Student: The target is a TNT domain-containing protein from bacteria, possibly just one domain of it: MGDLTLRRAVLLLALAASACAGPPPLPPGARPDLAREWVTPQGYRWPPDNGFGERATYLVLPPGMLLDRFGQDNGRFFSPRGAAFGARALPSDCATLPYRVYRVQAPLLARVGYALPWFGEPGGATQLLTDASAEQLLADGTLVAVPGGEAPCPR

The starting design is a 65-residue minibinder: SEEEIEDAMRIFGDIAREMFKDPEVDKELRKKYSKEEVKEIRKQLPEMTPEELIAFFVKVYMTPN

The two are predicted to dock like this:
């Protein structure tokens, strides 16, 4: 057993030990059943391209459109009102998220497409991404909050 | 391109279809349609083309009664 052989064995054991490290803890707000493959030591393993699947494009949304959102108003992601929670491909527990419905009041540019299947969720909901956050769009009158009814959480 | 326009129309139609599934939208529909007409419209929604959905959205939200 030469000195070079021992150094390579130690290196291989160090790499194996790193590969056998336990999975990172779930981020705060993650649903309890989220598979650990979706998590890194830095947080969620986010999808590429803001979660858009194929063929995302830009649309100007007309006044009258109803959108909803799970999450605080500081976010920029929306769906058409009533899209199923799992179709949005979010890692969170639906019951823990704020839910609001918005009506478009003035022409609103958004990137639109379909949510990539991710986090072990089916995806496929129409996804809309705005340049300004929901709270900014509320403040300038482009959106108004409207009565939402029940959040479309899974049963 | 034509492909980009077709994709944009398809996505817009899907947005409209999902929005119209919400029974709260019946309040907007009832501004132009009777209760029986709304019931019939809801039977037709799954079969509407993107073009039909876009035209219907414009009729409901962007044209006077």
């Amino acid at each position: 057993m030469g000195d070079l052989t021992l150094r390579r064995a130690v290196l291989l054991l160090a790499l194996a030990a790193s590969a056998c490290a336990g999975p990172p803890p779930l981020p705060p707000g993650a649903r309890p059943d989220l598979a650990r493959e979706w998590v890194t030591p830095q947080g969620y393993r986010w999808p590429p391209d803001n979660g858009f699947g194929e063929r995302a494009t830009y649309l100007v949304l007309p006044p009258g459109m109803l959108l909803d959102r799970f999450g605080q108003d500081n976010g920029r992601f929306f769906s058409p009102r009533g899209a199923a929670f799992g179709a949005r491909a979010l890692p969170s527990d639906c019951a823990t998220l704020p839910y609001r419905v918005y009506r478009v009041q003035a022409p609103l540019l958004a990137r639109v497409g379909y949510a990539l299947p991710w986090f072990g969720e089916p995806g496929g909901a129409t996804q809309l991404l705005t340049d300004a956050s929901a709270e900014q769009l509320l403040a300038d009158g482009t959106l108004v909050a409207v009565p939402g009814g029940e959040a479309p959480c899974p049963r | 391109s034509e492909e980009e326009i077709e994709d944009a129309m398809r996505i817009f139609g899907d947005i409209a279809r999902e929005m119209f599934k919400d029974p709260e939208v019946d309040k907007e529909l009832r501004k132009k349609y009777s209760k029986e007409e709304v019931k019939e419209i809801r039977k037709q929604l799954p079969e509407m083309t993107p073009e039909e959905l876009i035209a219907f959205f414009v009729k409901v939200y962007m044209t006077p009664n």

Where do they meet?

Tutor: Binder helix 1 lies across a largely hydrophobic patch of target strands and loops, including L59, M65, P80, V112 and Y114. Binder helix 4 covers the target's P62, G64 and M65, and acidic binder residues pair with the target's R55 and R81. All structures and outcomes here come from computation, not experiment.

Student: The first round swaps binder F12, which rests against target L59, P62 and M65. Is binding enhanced by F12Y?

Tutor: No, it is predicted to be diminished. No reliable pose emerges, so I can only infer that the added hydroxyl suits these nonpolar neighbors poorly.

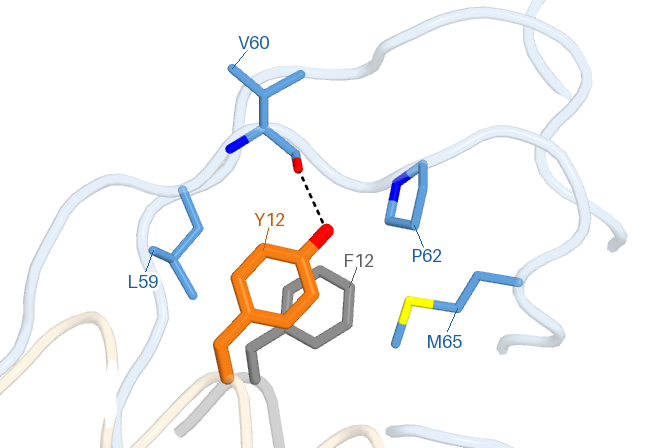
F12Y beside target L59, V60, P62 and M65, with the old side chain gray, the new one orange and target residues blue. Dashes in these pictures mark polar contacts in a single prediction; the discussion ignores those that don't recur across predictions.

Student: Next, F12 changes along with binder E28, which only grazes target R103. Would F12P/E28W leave binding unaffected?

Tutor: No, predicted binding drops, and the binder's placement is uncertain. Proline may disrupt helix 1 while removing the aromatic ring, though E28W could share the blame.

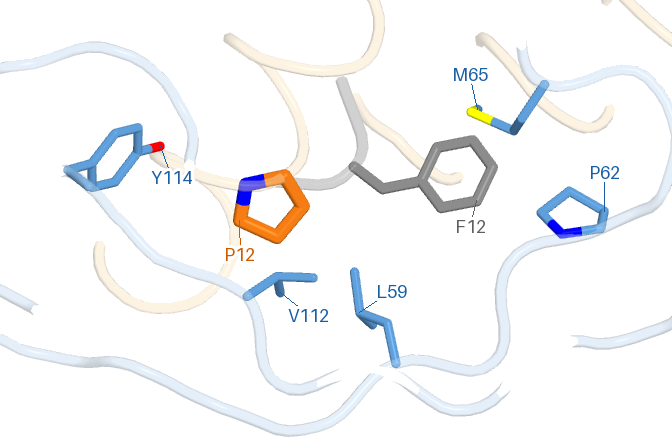
F12P laid onto the earlier design's pose, among target L59, P62, M65, V112 and Y114.

Student: Binder E18 leans on target P80. Were the binder to carry E18Q, how would it fare?

Tutor: Likely better, and this becomes the running best. Q18 keeps target P80, adds A83 and hydrogen-bonds to the G82 backbone. A neutral amide can donate hydrogen bonds and costs less to bury than a carboxylate, which may explain the gain.

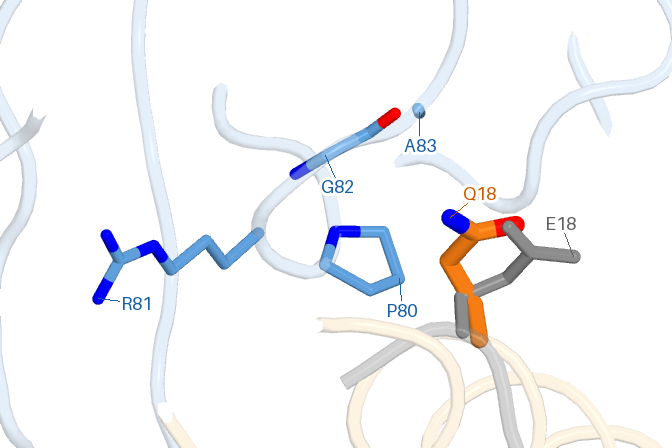
E18Q with target P80, R81, G82 and A83.

Student: Binder I15 touches target M65, P80, T126 and L128, while V58, on helix 4, has no lasting target contact. Does I15M/V58M hold the target more firmly?

Tutor: Yes, more firmly in the prediction, so both swaps carry forward. M15 trades target M65 for L61 and keeps the rest; binder M58 still makes no steady contact. Flexible methionine may fit the patch better at position 15, but this round cannot apportion the credit.

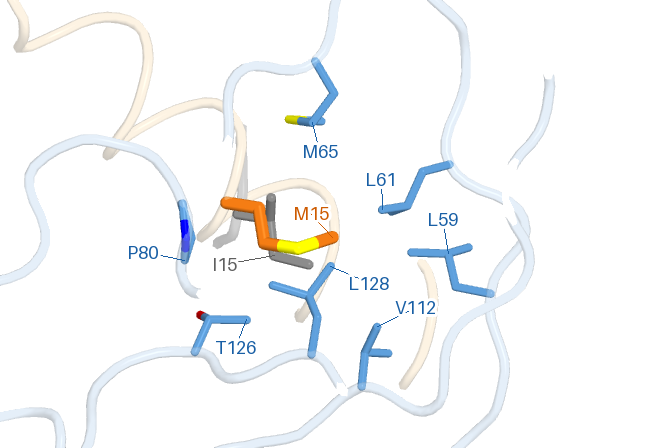
I15M among target L59, L61, M65, P80, V112, T126 and L128.

Student: Binder E3 lies against target R55 and forms a salt bridge with it. Is E3D bad news for binding?

Tutor: Neither good nor bad, as modelled, and the running best stands. The shorter D3 hardly reaches R55, suggesting this bridge is dispensable, perhaps because binder D7 also pairs with that arginine.

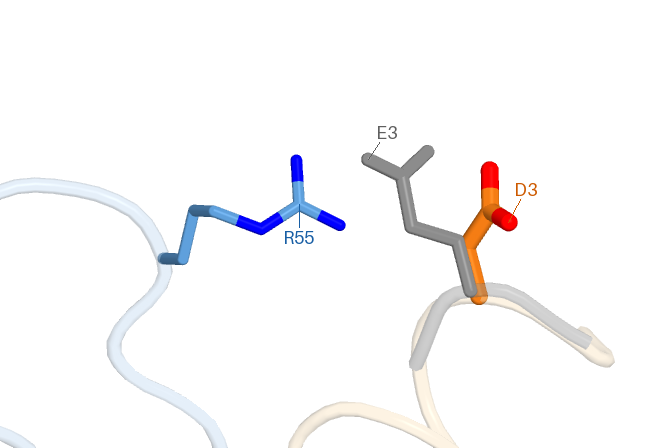
E3D next to target R55.

Student: Binder F57, on helix 4, covers target P62, G64 and M65. Does E3D/F57V help or hurt?

Tutor: It is predicted to hurt. V57 reaches only target P62, and D3 again just brushes R55. Binder M15 gains target M65, but Q18 loses target G82 and A83, and M19 loses target L66. Since E3D alone is neutral, losing the large ring is the likelier cause.

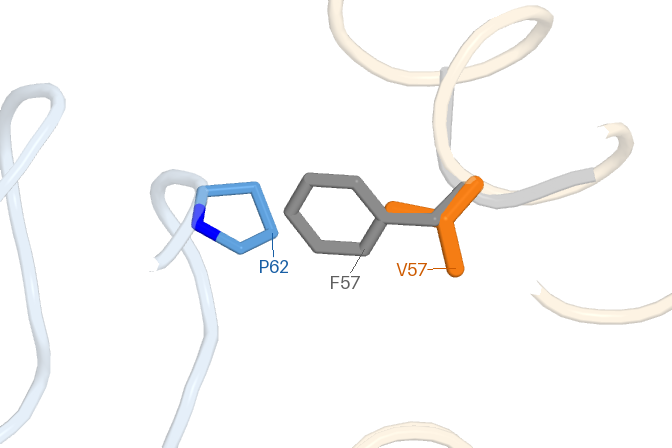
F57V by target P62, with the old binder laid onto the new pose.

Student: At that same ring, is binding enhanced by F57L?

Tutor: No, computed binding is diminished. L57 keeps target M65 but gives up P62 and G64, and contacts shift elsewhere, including binder M15 leaving target L61. Hydrophobicity alone seems insufficient: like valine, leucine lacks phenylalanine's broad face.

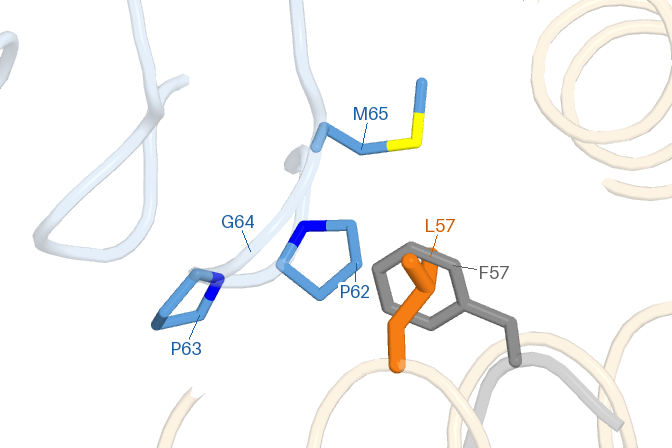
F57L with target P62, P63, G64 and M65.

Student: Back to binder F12, against target L59, P62 and M65. Would F12Y leave binding unaffected in the current running best?

Tutor: No, binding is expected to drop here too. Y12 retains only target L59. Binder I11 and M15 pick up contacts, but M15 loses target P80 and L128, and Q18 loses its hydrogen bond. Accommodating the hydroxyl may displace helix 1.

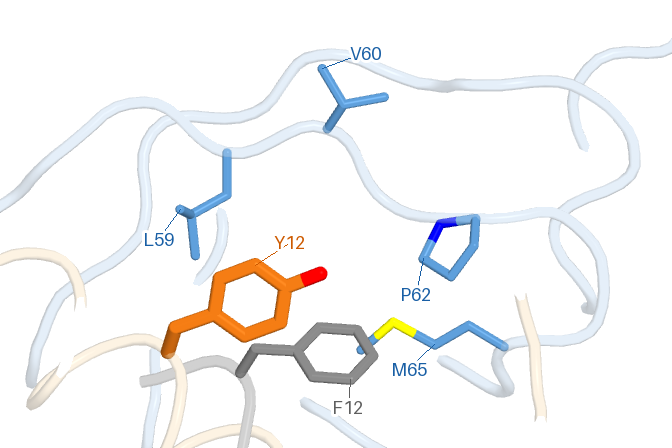
F12Y among target L59, V60, P62 and M65.

Student: Binder M15 nestles among target L61, P80, T126 and L128. How would M15L fare against the running best?

Tutor: Likely worse. L15 touches target M65 instead of L61, just as isoleucine does, although binder M62 gains target P62. This suggests that methionine's unbranched reach matters here.

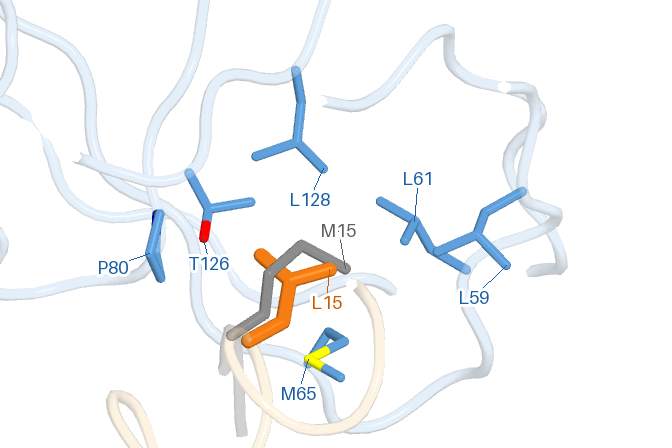
M15L among target L59, L61, M65, P80, T126 and L128.

Student: Binder Q18 touches target P80 and A83 and bonds to the G82 backbone. I'm curious whether Q18N leaves the target bound more firmly.

Tutor: No, about as firmly by prediction, so Q18 stays. N18 bonds to the backbone of target R81 instead, without the packing. Either amide seems able to find a backbone partner in this loop.

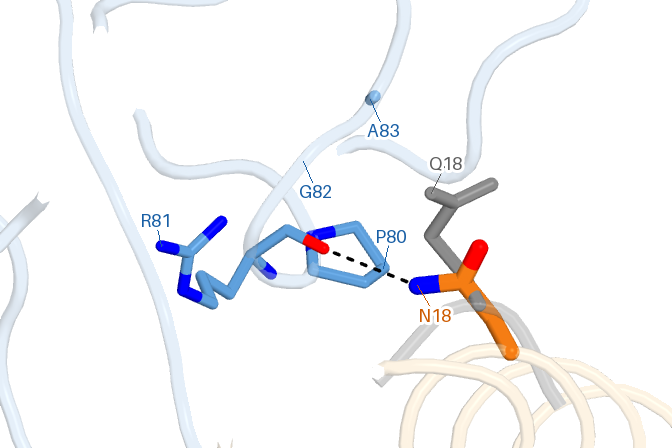
Q18N with target P80, R81, G82 and A83.

Student: Binder M19, on helix 1, sits against target M65 and L66. Is M19F bad news?

Tutor: Yes, for predicted binding it is. F19 keeps both partners, but binder Q18 loses target A83 and binder E24 loses target R81. The rigid, bulkier ring may push its neighbors off the surface.

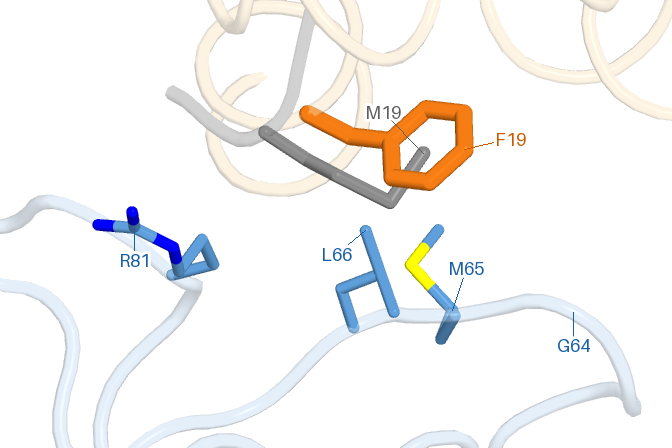
M19F beside target G64, M65, L66 and R81.

Student: Binder E3 pairs with target R55, and M15 fills the patch around target L61 and L128. Does E3Y/M15W help or hurt?

Tutor: It hurts badly in the prediction, leaving no trustworthy pose. Tryptophan may be too large for that space, while tyrosine removes a favorable charge; their effects cannot be separated.

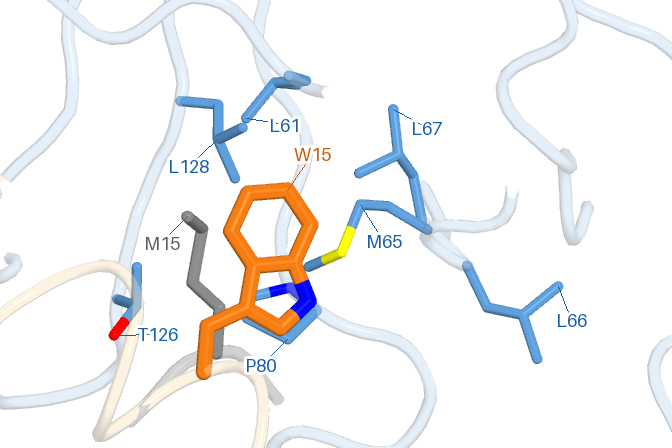
M15W among target L61, M65, L66, L67, P80, T126 and L128.

Student: The same M15 now changes with V25, on binder helix 2, which skims target L66. Is binding enhanced by M15D/V25M?

Tutor: No, it is predicted to be greatly diminished, and the binder cannot be placed reliably. Burying a charge among hydrophobic residues is a plausible cause, though V25M is not tested alone.

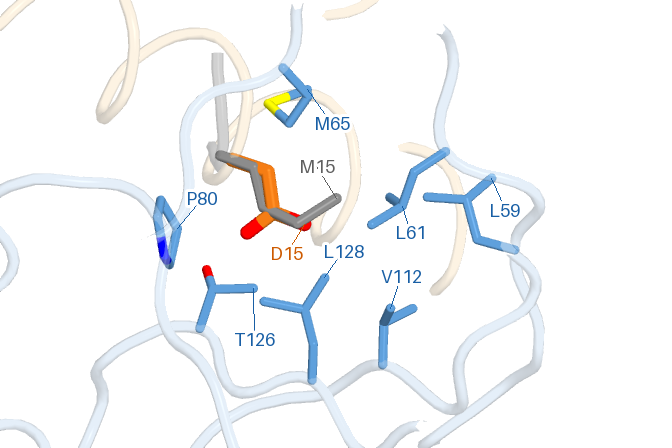
M15D laid onto the earlier design's pose, among target L59, L61, M65, P80, V112, T126 and L128.

Student: Binder R10 hydrogen-bonds to target Y114 but sits near the like charge of target R55. Would R10E leave binding unaffected?

Tutor: Yes, essentially unaffected as computed, so R10 stays. E10 forms a salt bridge with R55, but the Y114 bond goes, binder E3 loses its hold on R55, and D7 stops packing there. The new pairing seems merely to replace existing interactions.

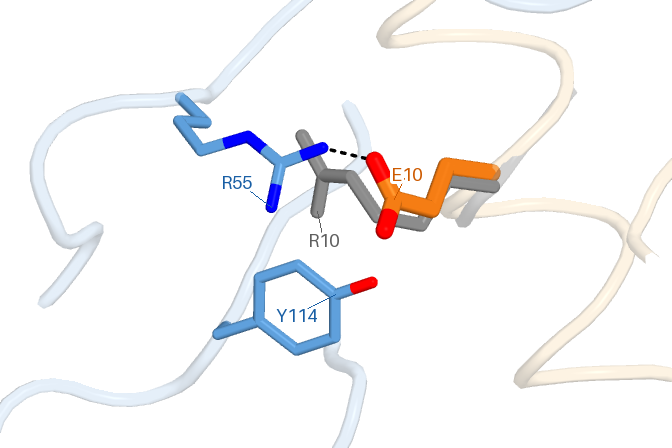
R10E with target R55 and Y114.

Student: Binder M19 still rests on target M65 and L66. Were the binder to carry M19V, how would it fare?

Tutor: Likely far better, making it the new running best. V19 touches target P80 instead. Along helix 1, A8 gains target T57 and I11 gains target A56 and T57, while F12 releases target P62 and M65, and M15 releases P80. The smaller side chain may let the whole helix settle differently.

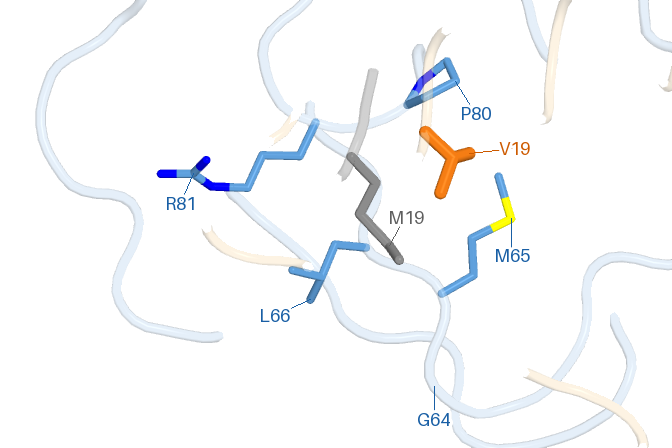
M19V beside target G64, M65, L66, P80 and R81.

Student: In the binder's loops, D22 lies against target R81 in a salt bridge, and M62 touches target P62. Does D22W/M62L hold the target more firmly?

Tutor: No, far less firmly by prediction, with no dependable pose. Tryptophan may crowd the arginine's surroundings, but M62L could also contribute.

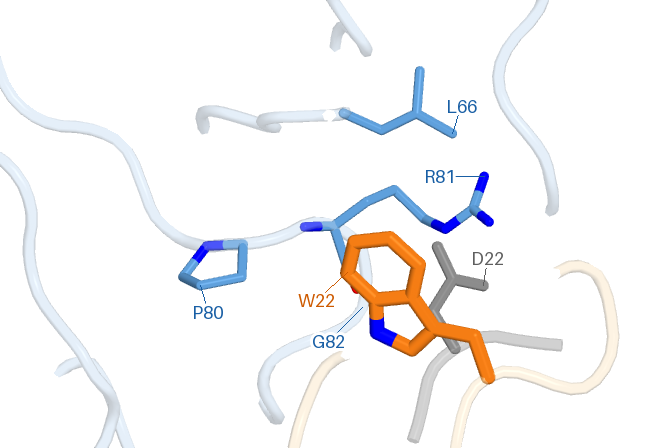
D22W near target L66, P80, R81 and G82.

Student: Taking that salt-bridging D22 alone, is D22A bad news?

Tutor: Neither good nor bad in the model, so D22 stays. A22 still touches target R81, and binder E24 takes over the salt bridge, which probably compensates. Losing D22's charge alone is therefore unlikely to explain the previous round.

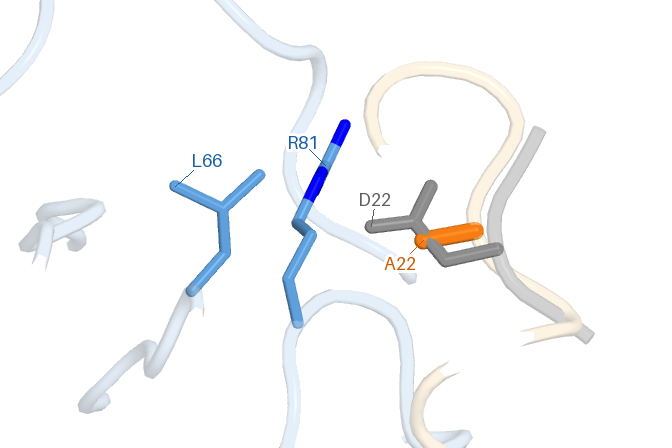
D22A with target L66 and R81.

Student: Binder Y61, on helix 4, now covers target P62, G64 and M65. Does Y61F help or hurt?

Tutor: It is predicted to hurt greatly. F61 keeps only target G64. Binder A8 and I11 lose their new contacts around target T57, while F12 and M15 recover older ones. The hydroxyl may support the arrangement seen with M19V, though it shows no hydrogen bond to the target, so the contacts leave the mechanism unexplained.

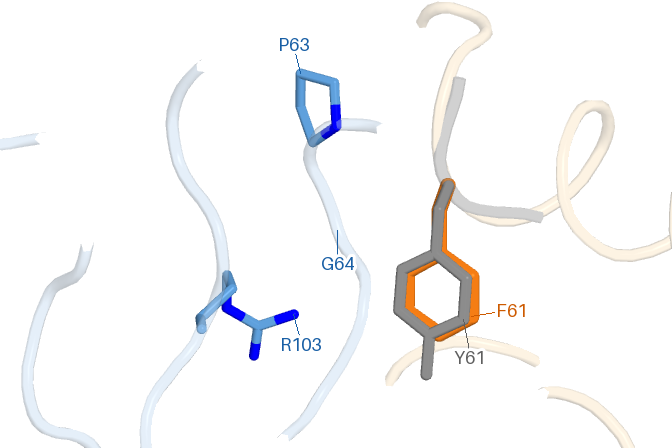
Y61F near target P63, G64 and R103, with the old binder laid onto the new pose.

Student: Binder Q18 and V19 both touch target P80, and Q18 now hydrogen-bonds to the backbone and side chain of target T126. Is binding enhanced by Q18P/V19H?

Tutor: No, predicted binding is diminished. P18 makes no lasting contact, H19 returns to target M65 and L66, and binder A8 and I11 again leave target T57. Proline removes the amide and may distort the helix, while histidine restores bulk; either could be responsible.

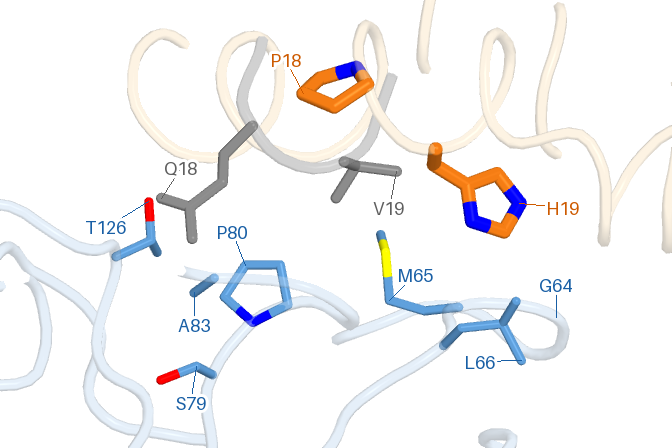
Q18P/V19H among target G64, M65, L66, S79, P80, A83 and T126.

Student: Which design comes out best overall?

Tutor: The one carrying I15M/E18Q/M19V/V58M, predicted to bind far better than the start, with a confidently modelled interface: SEEEIEDAMRIFGDMARQVFKDPEVDKELRKKYSKEEVKEIRKQLPEMTPEELIAFFMKVYMTPN

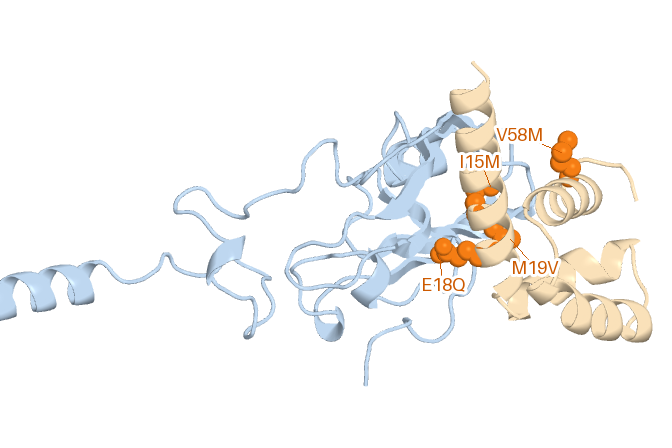
The whole final complex, with the target pale blue, the binder pale orange and side chains that differ from the start as orange spheres.

Student: What does this target want from a binder?

Tutor: The predictions favor a helix with carefully sized hydrophobic side chains: I11 against target A56, T57, V112 and Y114, phenylalanine at 12 on target L59, flexible methionine at 15 reaching target L61, and compact valine at 19 on target P80. They also favor a neutral amide at 18 for hydrogen bonding, and the rings of F57 and Y61, the latter with its hydroxyl, over the target's P62 to M65 stretch.

Binder acids complement target R55 and R81, but individual salt bridges look replaceable when another acid is nearby. The predictions argue against tyrosine at 12, leucine at 15, bulk at 19, smaller aliphatic residues at 57 and phenylalanine at 61. On the weaker evidence of paired swaps, they also discourage proline in helix 1, aspartate or tryptophan at 15, and tryptophan at 22.